# Mutational analysis of a minibinder against a PaaI family thioesterase

The target was a PaaI family thioesterase from Euzebya, possibly a single domain of that protein.

Target sequence: MPTLTMDRAETLLADGFSKWVCELDLRFDAITEEGVVMRMPFDPKLCRAGGIVCGQAFMALADTASVFGMWAVAGDIRACTTVDLSTQMMRPISDADVLATTRVLRLGRSMAFVQVLLTADGDPRPAVNAQVTLALV

Starting binder sequence: GIEVIKFPYEPYVVGFKVDDNLFVFVFKDDDQVEIQIITVDDDGSIISNEFFALKDIDEVDDLNLDDELKEAVKEFIRQ

The predicted pose of the binder on its target:
Amino acid sequence: MPTLTMDRAETLLADGFSKWVCELDLRFDAITEEGVVMRMPFDPKLCRAGGIVCGQAFMALADTASVFGMWAVAGDIRACTTVDLSTQMMRPISDADVLATTRVLRLGRSMAFVQVLLTADGDPRPAVNAQVTLALV
Amino acid sequence: GIEVIKFPYEPYVVGFKVDDNLFVFVFKDDDQVEIQIITVDDDGSIISNEFFALKDIDEVDDLNLDDELKEAVKEFIRQ
Repeated sequence: MPTLTMDRAETLLADGFSKWVCELDLRFDAITEEGVVMRMPFDPKLCRAGGIVCGQAFMALADTASVFGMWAVAGDIRACTTVDLSTQMMRPISDADVLATTRVLRLGRSMAFVQVLLTADGDPRPAVNAQVTLALV
Repeated sequence: GIEVIKFPYEPYVVGFKVDDNLFVFVFKDDDQVEIQIITVDDDGSIISNEFFALKDIDEVDDLNLDDELKEAVKEFIRQ
């Protein structure tokens, strides 16, 4: 039974996502049967005034992580498209890598619903909460 | 039954899943507790996504949740 491995995930990210998503230099800290933990390394270009990581970067991370989280749980690489992304910005992140932890809430025949929690590396308190709905093609 | 959704961020967050249609997330830090209640239809579409900031644990009783789930939420908050 093929599962999502680190090598497979890295290849899918490099080959299957837009160039600017690849420029975020996203990494995988963990891939399990429950989902993924992805890392967005800190870079000053991701920040708005005051050194705070911008909301657009959080949204890109959450959206990308949701797909890999779904693939990890499904146990195969299902073609999909994002049809809804909802985010709640609970606290700012400054000067830190951002970790995205996924939990697939529903995985059906045609739709997946994924919760993504974002934290600053070293701070376990959630900073951004996201809900992503994926249409499975 | 109530299924627990765990994150590697204890004691700051936990999720509860009921019957594939109801999801409750509890977010706590030193200053406050927030409760997220998500309901979905049978097709997986979100019906509602509600957030409640609690001043104290007794406000869990005002939420539109079954008593068993209210107690599970309170137990997590008391940790």

All structures here were modeled, so every effect on binding is a prediction and none is a measurement.

1. The mutation Y12R was made in the starting binder, which served as the first reference. Binder Tyr12 lay in a loop and packed against Pro124 and Arg125 in a loop of the target. The mutant ranked far worse and was discarded. The model could not place it on the target with confidence. An aromatic ring offers a broad face to proline and to the stem of arginine, and the replacement probably gave up that fit while bringing a positive charge near target Arg125.

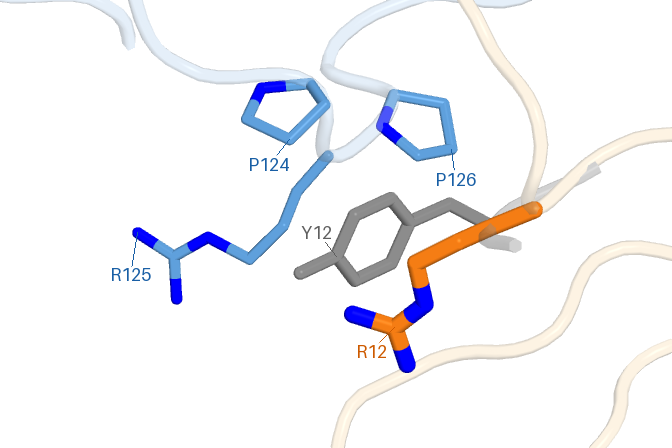
Y12R is shown beside target Pro124, Arg125 and Pro126, with the old side chain gray, the new one orange and the target residues blue. Dashes in these pictures mark polar contacts in a single prediction; some don't hold up in repeat predictions, and the text doesn't count them.

2. E10T altered the same binder loop, where Glu10 had no stable contact with the target. The calculation favored this mutant, and it became the reference. Thr10 packed against target Pro124 and formed a hydrogen bond to its backbone. Nearby, binder Tyr9 gave up its contacts with target Thr101 and its hydrogen bond to Thr119 while gaining contact with Val37, and binder Phe7 now reached Thr101. A short hydroxyl side chain seems to have anchored the loop where a long, flexible carboxylate could not.

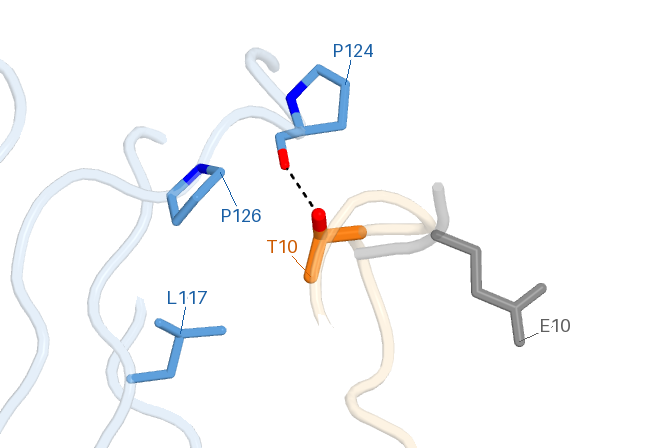
E10T is shown with target Leu117, Pro124 and Pro126, the old binder superimposed on the new pose.

3. D43T replaced a loop aspartate of the binder that only grazed target Arg106 and Met111. The mutation was predicted to be neutral and was not kept. Threonine made the same marginal contacts, which suggested that little depended on this side chain or its charge.

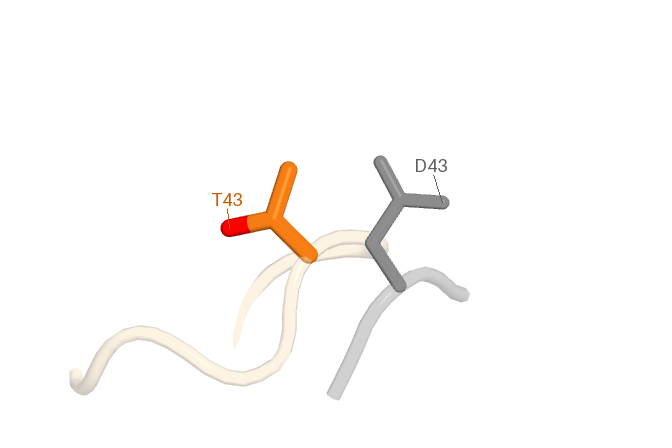
D43T is shown alone, with no target residue near enough to be drawn.

4. Gln36, in the fourth strand of the binder, was hydrogen bonded to target Gln115 and Asn129 before the mutation Q36Y. By the model, the mutant was much less likely to bind, and the reference stood. Tyr36 packed against target Gln88 and made neither hydrogen bond. Binder Phe51 lost its own contact with Gln88, and binder Asn49 lost its hydrogen bond to target Gln131. New packing of binder Phe7 on target Gln115 and binder Phe27 on target Leu117 did not compensate. Amides can both donate and accept hydrogen bonds, so glutamine suited this amide-rich patch, whereas the bulky ring probably disrupted the network.

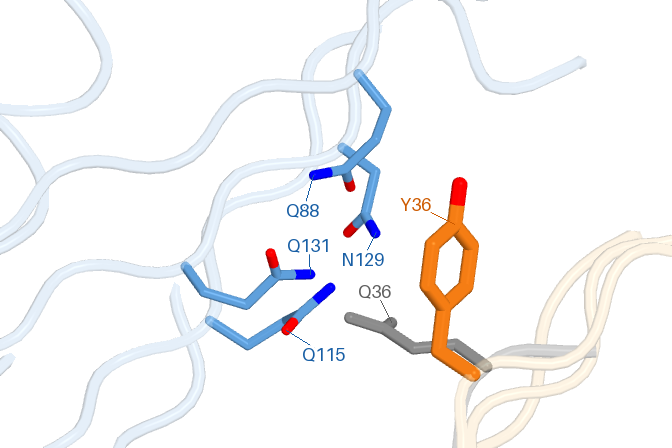
Q36Y is shown among target Gln88, Gln115, Asn129 and Gln131.

5. T10S removed the methyl group from binder Thr10, which packed on target Pro124 and hydrogen bonded to its backbone. This mutant ranked about level with the reference, so threonine was retained. Ser10 kept the hydrogen bond without the packing. The earlier predicted gain over glutamate therefore appeared to owe more to a well-placed hydroxyl than to the methyl group.

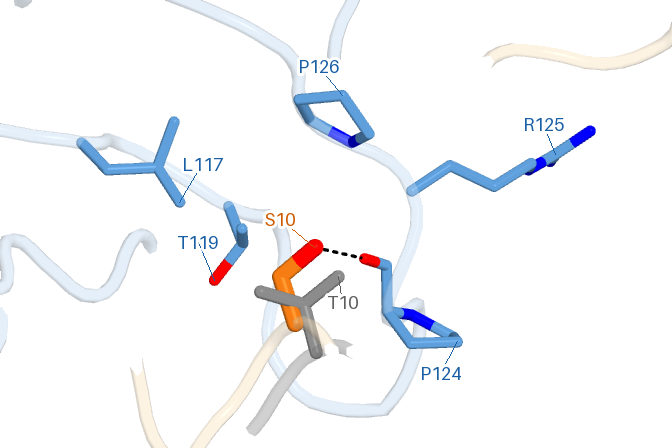
T10S is shown with target Leu117, Thr119, Pro124, Arg125 and Pro126.

6. P8F, F27N and F51M were introduced together. Binder Pro8 had rested on target Thr101 from a loop, Phe27 in the third strand on target Met90, Pro126 and Asn129, and Phe51 in the fifth strand on target Gln88. The combination was strongly disfavored by the calculation and was dropped. No reliable complex emerged. A small polar asparagine was a plausible liability against methionine and proline, but the loss of the loop's rigid proline or of the ring at position 51 could also have been responsible.

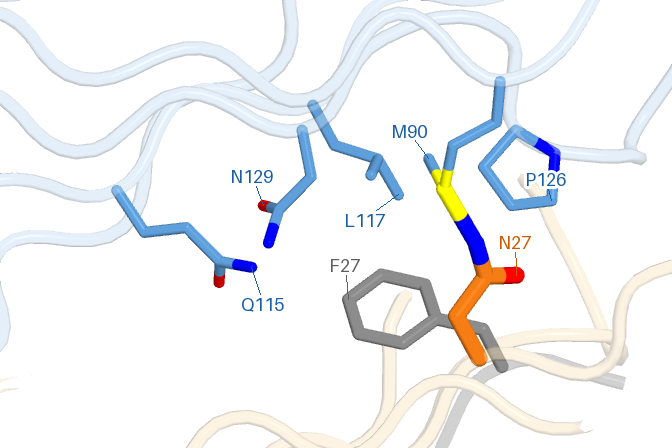
F27N is shown with target Met90, Gln115, Leu117, Pro126 and Asn129.

7. The next mutant combined F7L, P8H and D29E. In the reference, binder Phe7 lay across target Thr101, Arg103 and Leu117, binder Pro8 touched Thr101, and Asp29 in the third binder strand formed a salt bridge with target Arg91. These mutations were predicted to be highly deleterious as a set, and none was kept. The binding pose became uncertain. Leucine offered less surface, histidine left the backbone less constrained, and glutamate extended the reach of the charge, but their effects could not be separated.

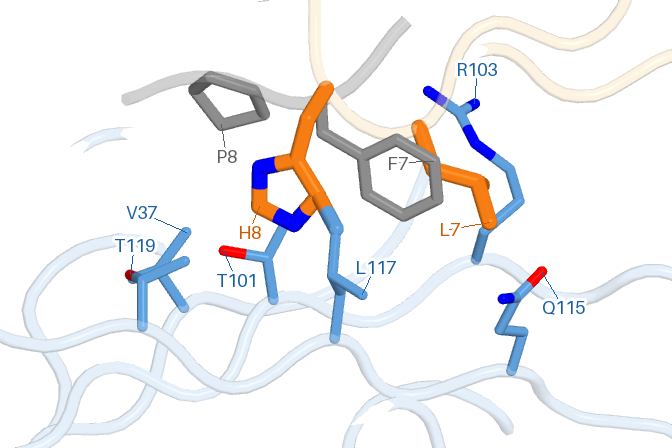
F7L and P8H are shown with target Val37, Thr101, Arg103, Gln115, Leu117 and Thr119.

8. P11E, F25W and D42H changed two binder loops and the third strand. Pro11 had brushed target Pro124, Phe25 had packed on target Leu105 and Gln115, and Asp42 had made a backbone hydrogen bond with target Arg106. The mutant ranked worse and was set aside. Glu11 made no lasting contact, His42 preserved the backbone bond, and Trp25 kept the packing while adding a hydrogen bond to Gln115. Binder Gln36 exchanged its bond to Gln115 for one to target Gln88. In addition, binder Lys17 bonded to the backbone of Leu105, and binder Phe23 reached target Phe113. Tryptophan may have competed with Gln36 for its partner, although losing the proline or the negative charge near Arg106 may have mattered as much.

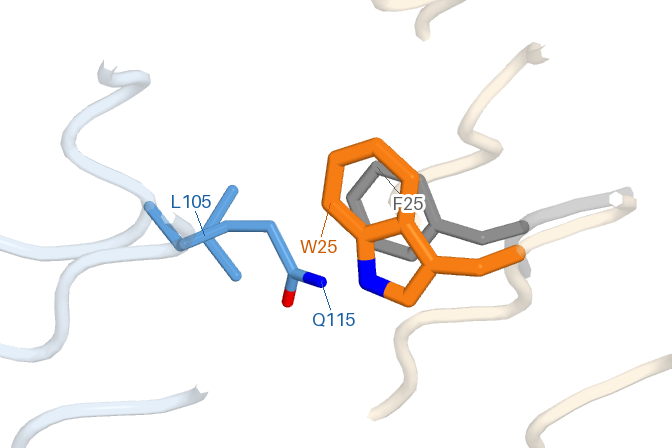
F25W is shown against target Leu105 and Gln115.

9. V40L lengthened a side chain in the fourth binder strand, where Val40 packed on target Phe113. The model judged this mutant more likely to bind, and it became the reference, now carrying E10T and V40L. Leu40 retained Phe113 and also reached target Arg106, while binder Phe23 lost its contact with that arginine. The extra carbon probably allowed a closer fit between the aromatic ring and the nonpolar stem of the arginine.

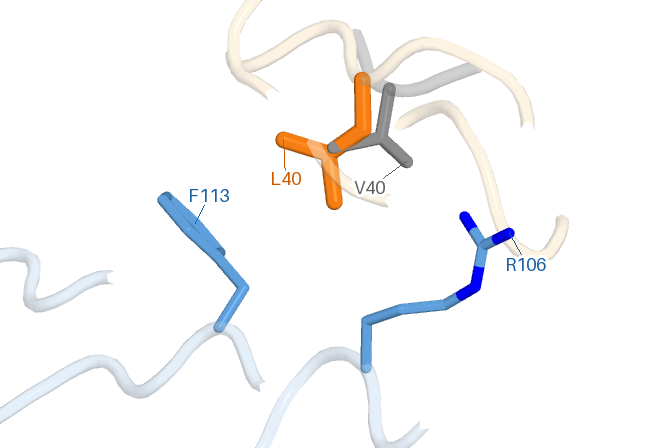
V40L is shown with target Arg106 and Phe113.

10. F23D, F25Q and I38L were combined on the binder's sheet. Phe23 had contacted target Leu105, Phe25 both Leu105 and Gln115, and Ile38 target Phe113. The calculation disfavored the mutant by a wide margin, leaving the reference unchanged. It yielded no dependable pose. Replacing both rings over Leu105 with charged or polar groups was the likeliest cause, since such groups are costly to bury against a hydrocarbon. The milder I38L could not be judged independently.

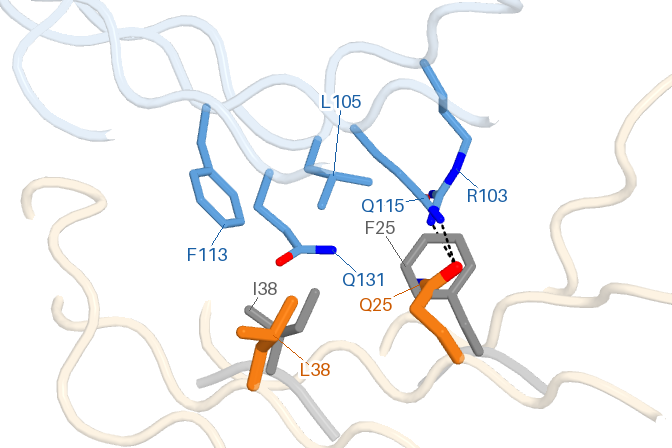
I38L and F25Q are shown with target Arg103, Leu105, Phe113, Gln115 and Gln131.

11. N21Y placed an aromatic ring in a binder loop where Asn21 made only glancing contact with target Arg106. The mutant ranked far below the reference and was rejected. The model no longer docked it confidently, an effect too large for the slight original contact to explain. Asparagine readily adopts the backbone angles of tight turns, so tyrosine may have distorted the loop, which also held the Arg106 partner Asp20.

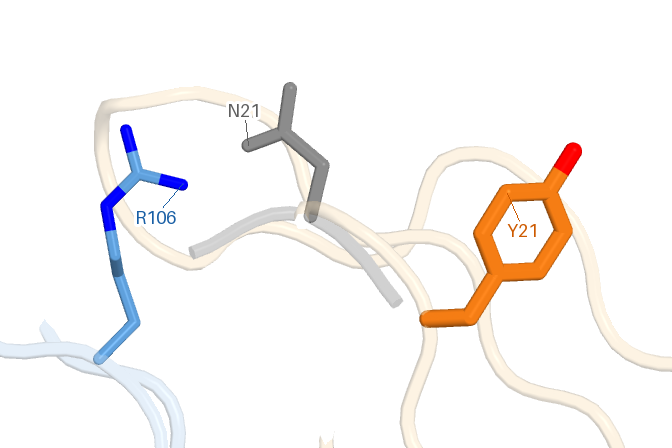
N21Y is shown near target Arg106, with the mutant superimposed on the pose of the reference.

12. I46Q, I47V and A53Y were made together. Binder Ile46 packed on target Phe113 from a loop, while Ile47 and Ala53 in the fifth strand had no persistent target contacts. The set was predicted to be beneficial, and all three mutations entered the reference. Gln46 still packed on Phe113, Val47 and Tyr53 stayed out of steady contact, and a salt bridge between binder Asp30 and target Arg91 disappeared. The contacts did not account for the gain. An effect on the binder's own sheet was possible, but no single mutation could be credited.

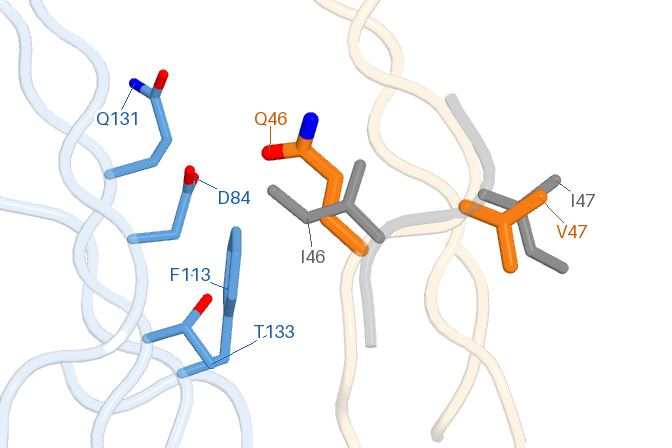
I46Q and I47V are shown with target Asp84, Phe113, Gln131 and Thr133.

13. F7M substituted a flexible side chain for the binder ring that spanned target Thr101, Arg103 and Leu117. By the model, this mutant was less likely to bind, and Phe7 stayed. Met7 kept Arg103 and Leu117 but lost Thr101, and a new hydrogen bond from binder Asn21 to target Arg106 did not make up the difference. Hydrophobicity alone seemed insufficient at a site that suited a broad, flat side chain.

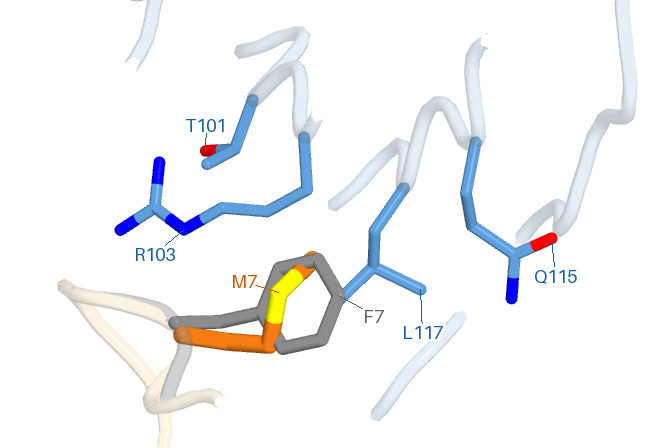
F7M is shown with target Thr101, Arg103, Gln115 and Leu117.

14. F23I altered the third binder strand, where Phe23 packed against target Leu105. The mutation was predicted to be deleterious and was not adopted. Ile23 scarcely reached Leu105, although binder Lys17 gained a hydrogen bond to that residue's backbone. Isoleucine is nonpolar and well suited to strands, so the likely shortcoming was its shorter reach.

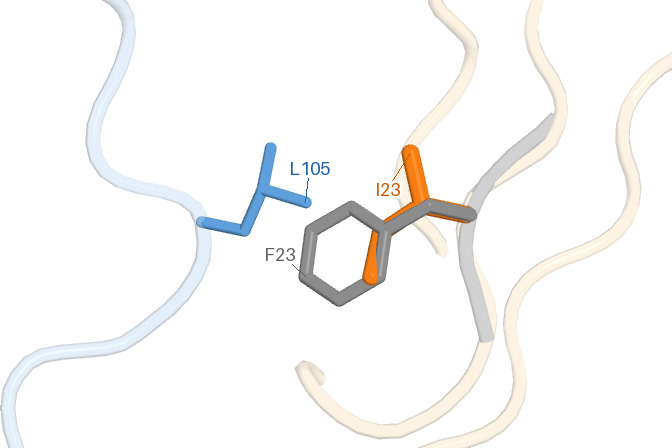
F23I is shown beside target Leu105.

15. F7V put a small branched residue in place of binder Phe7, which contacted target Thr101, Arg103 and Leu117. The mutant ranked much worse, and the reference was retained. Val7 touched only Thr101, and binder Tyr9 lost its packing on target Leu99, while binder Asp30 gained a salt bridge with target Arg125. Valine carried a larger predicted penalty than methionine, consistent with a site that needed a side chain long enough to cover Arg103 and Leu117.

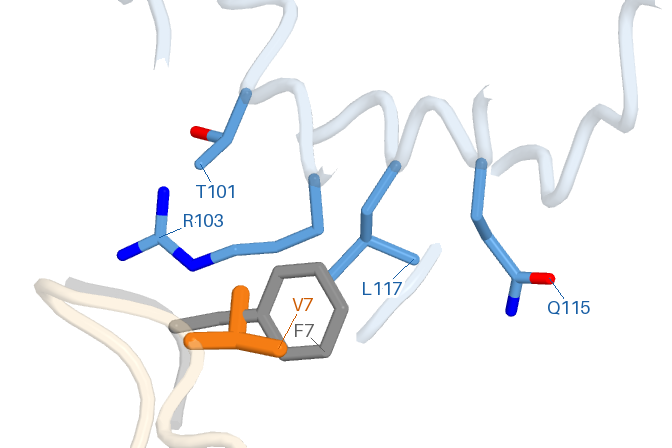
F7V is shown with target Thr101, Arg103, Gln115 and Leu117.

16. S45F enlarged a binder loop residue, Ser45, that lay at the edge of contact with target Met111. The calculation disfavored the mutant, and it was not carried forward. Phe45 did pack on Met111, so the contacts alone did not explain the result. The ring may have remained largely exposed, or the loop may have been better served by a small polar residue.

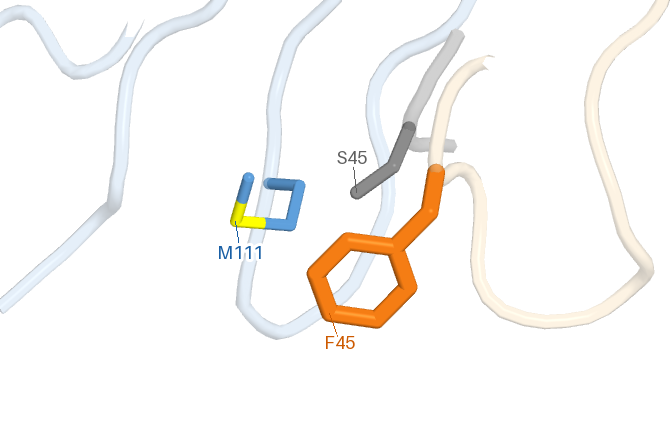
S45F is shown next to target Met111.

The best design overall was mutant 12, which carried E10T, V40L, I46Q, I47V and A53Y. It ranked far better than the starting binder, and its interface was predicted with confidence.

Final binder sequence: GIEVIKFPYTPYVVGFKVDDNLFVFVFKDDDQVEIQIITLDDDGSQVSNEFFYLKDIDEVDDLNLDDELKEAVKEFIRQ

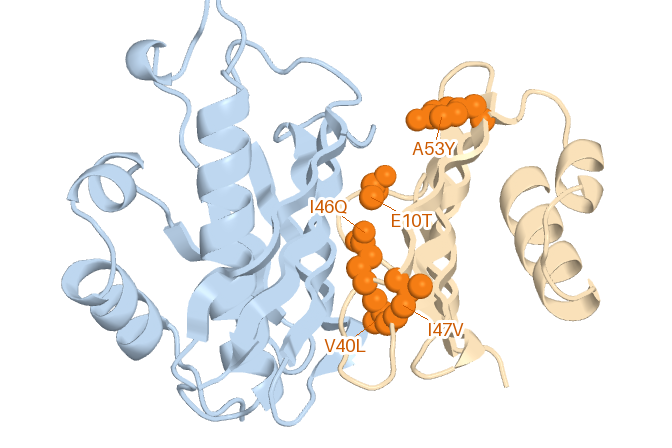
The whole final complex is shown with the target pale blue, the binder pale orange and the side chains that differ from the start as orange spheres.

The predictions favored a binder that covered the target's sheet and adjoining loops with large side chains of suitable shape. Single mutations supported phenylalanine at binder position 7, over target Thr101, Arg103 and Leu117, and at position 23, over target Leu105. They also supported tyrosine at position 12, against target Pro124 and Arg125, and leucine at position 40, against target Arg106 and Phe113. Binder Pro8, Phe25, Phe27, Ile38 and Phe51 extended this packing, although they were changed only in combinations.

Among polar contacts, the calculation favored threonine or serine at binder position 10 for the backbone of target Pro124, and glutamine at position 36 for target Gln115 and Asn129. The final model also retained the salt bridge from binder Asp29 to target Arg91, the hydrogen bond from binder Asn49 to target Gln131, and backbone hydrogen bonds with target Arg103 and Arg106. The changes to avoid, by these predictions, were smaller or charged replacements for the aromatic anchors, a bulky ring at position 36, and aromatic residues at the peripheral loop positions 21 and 45.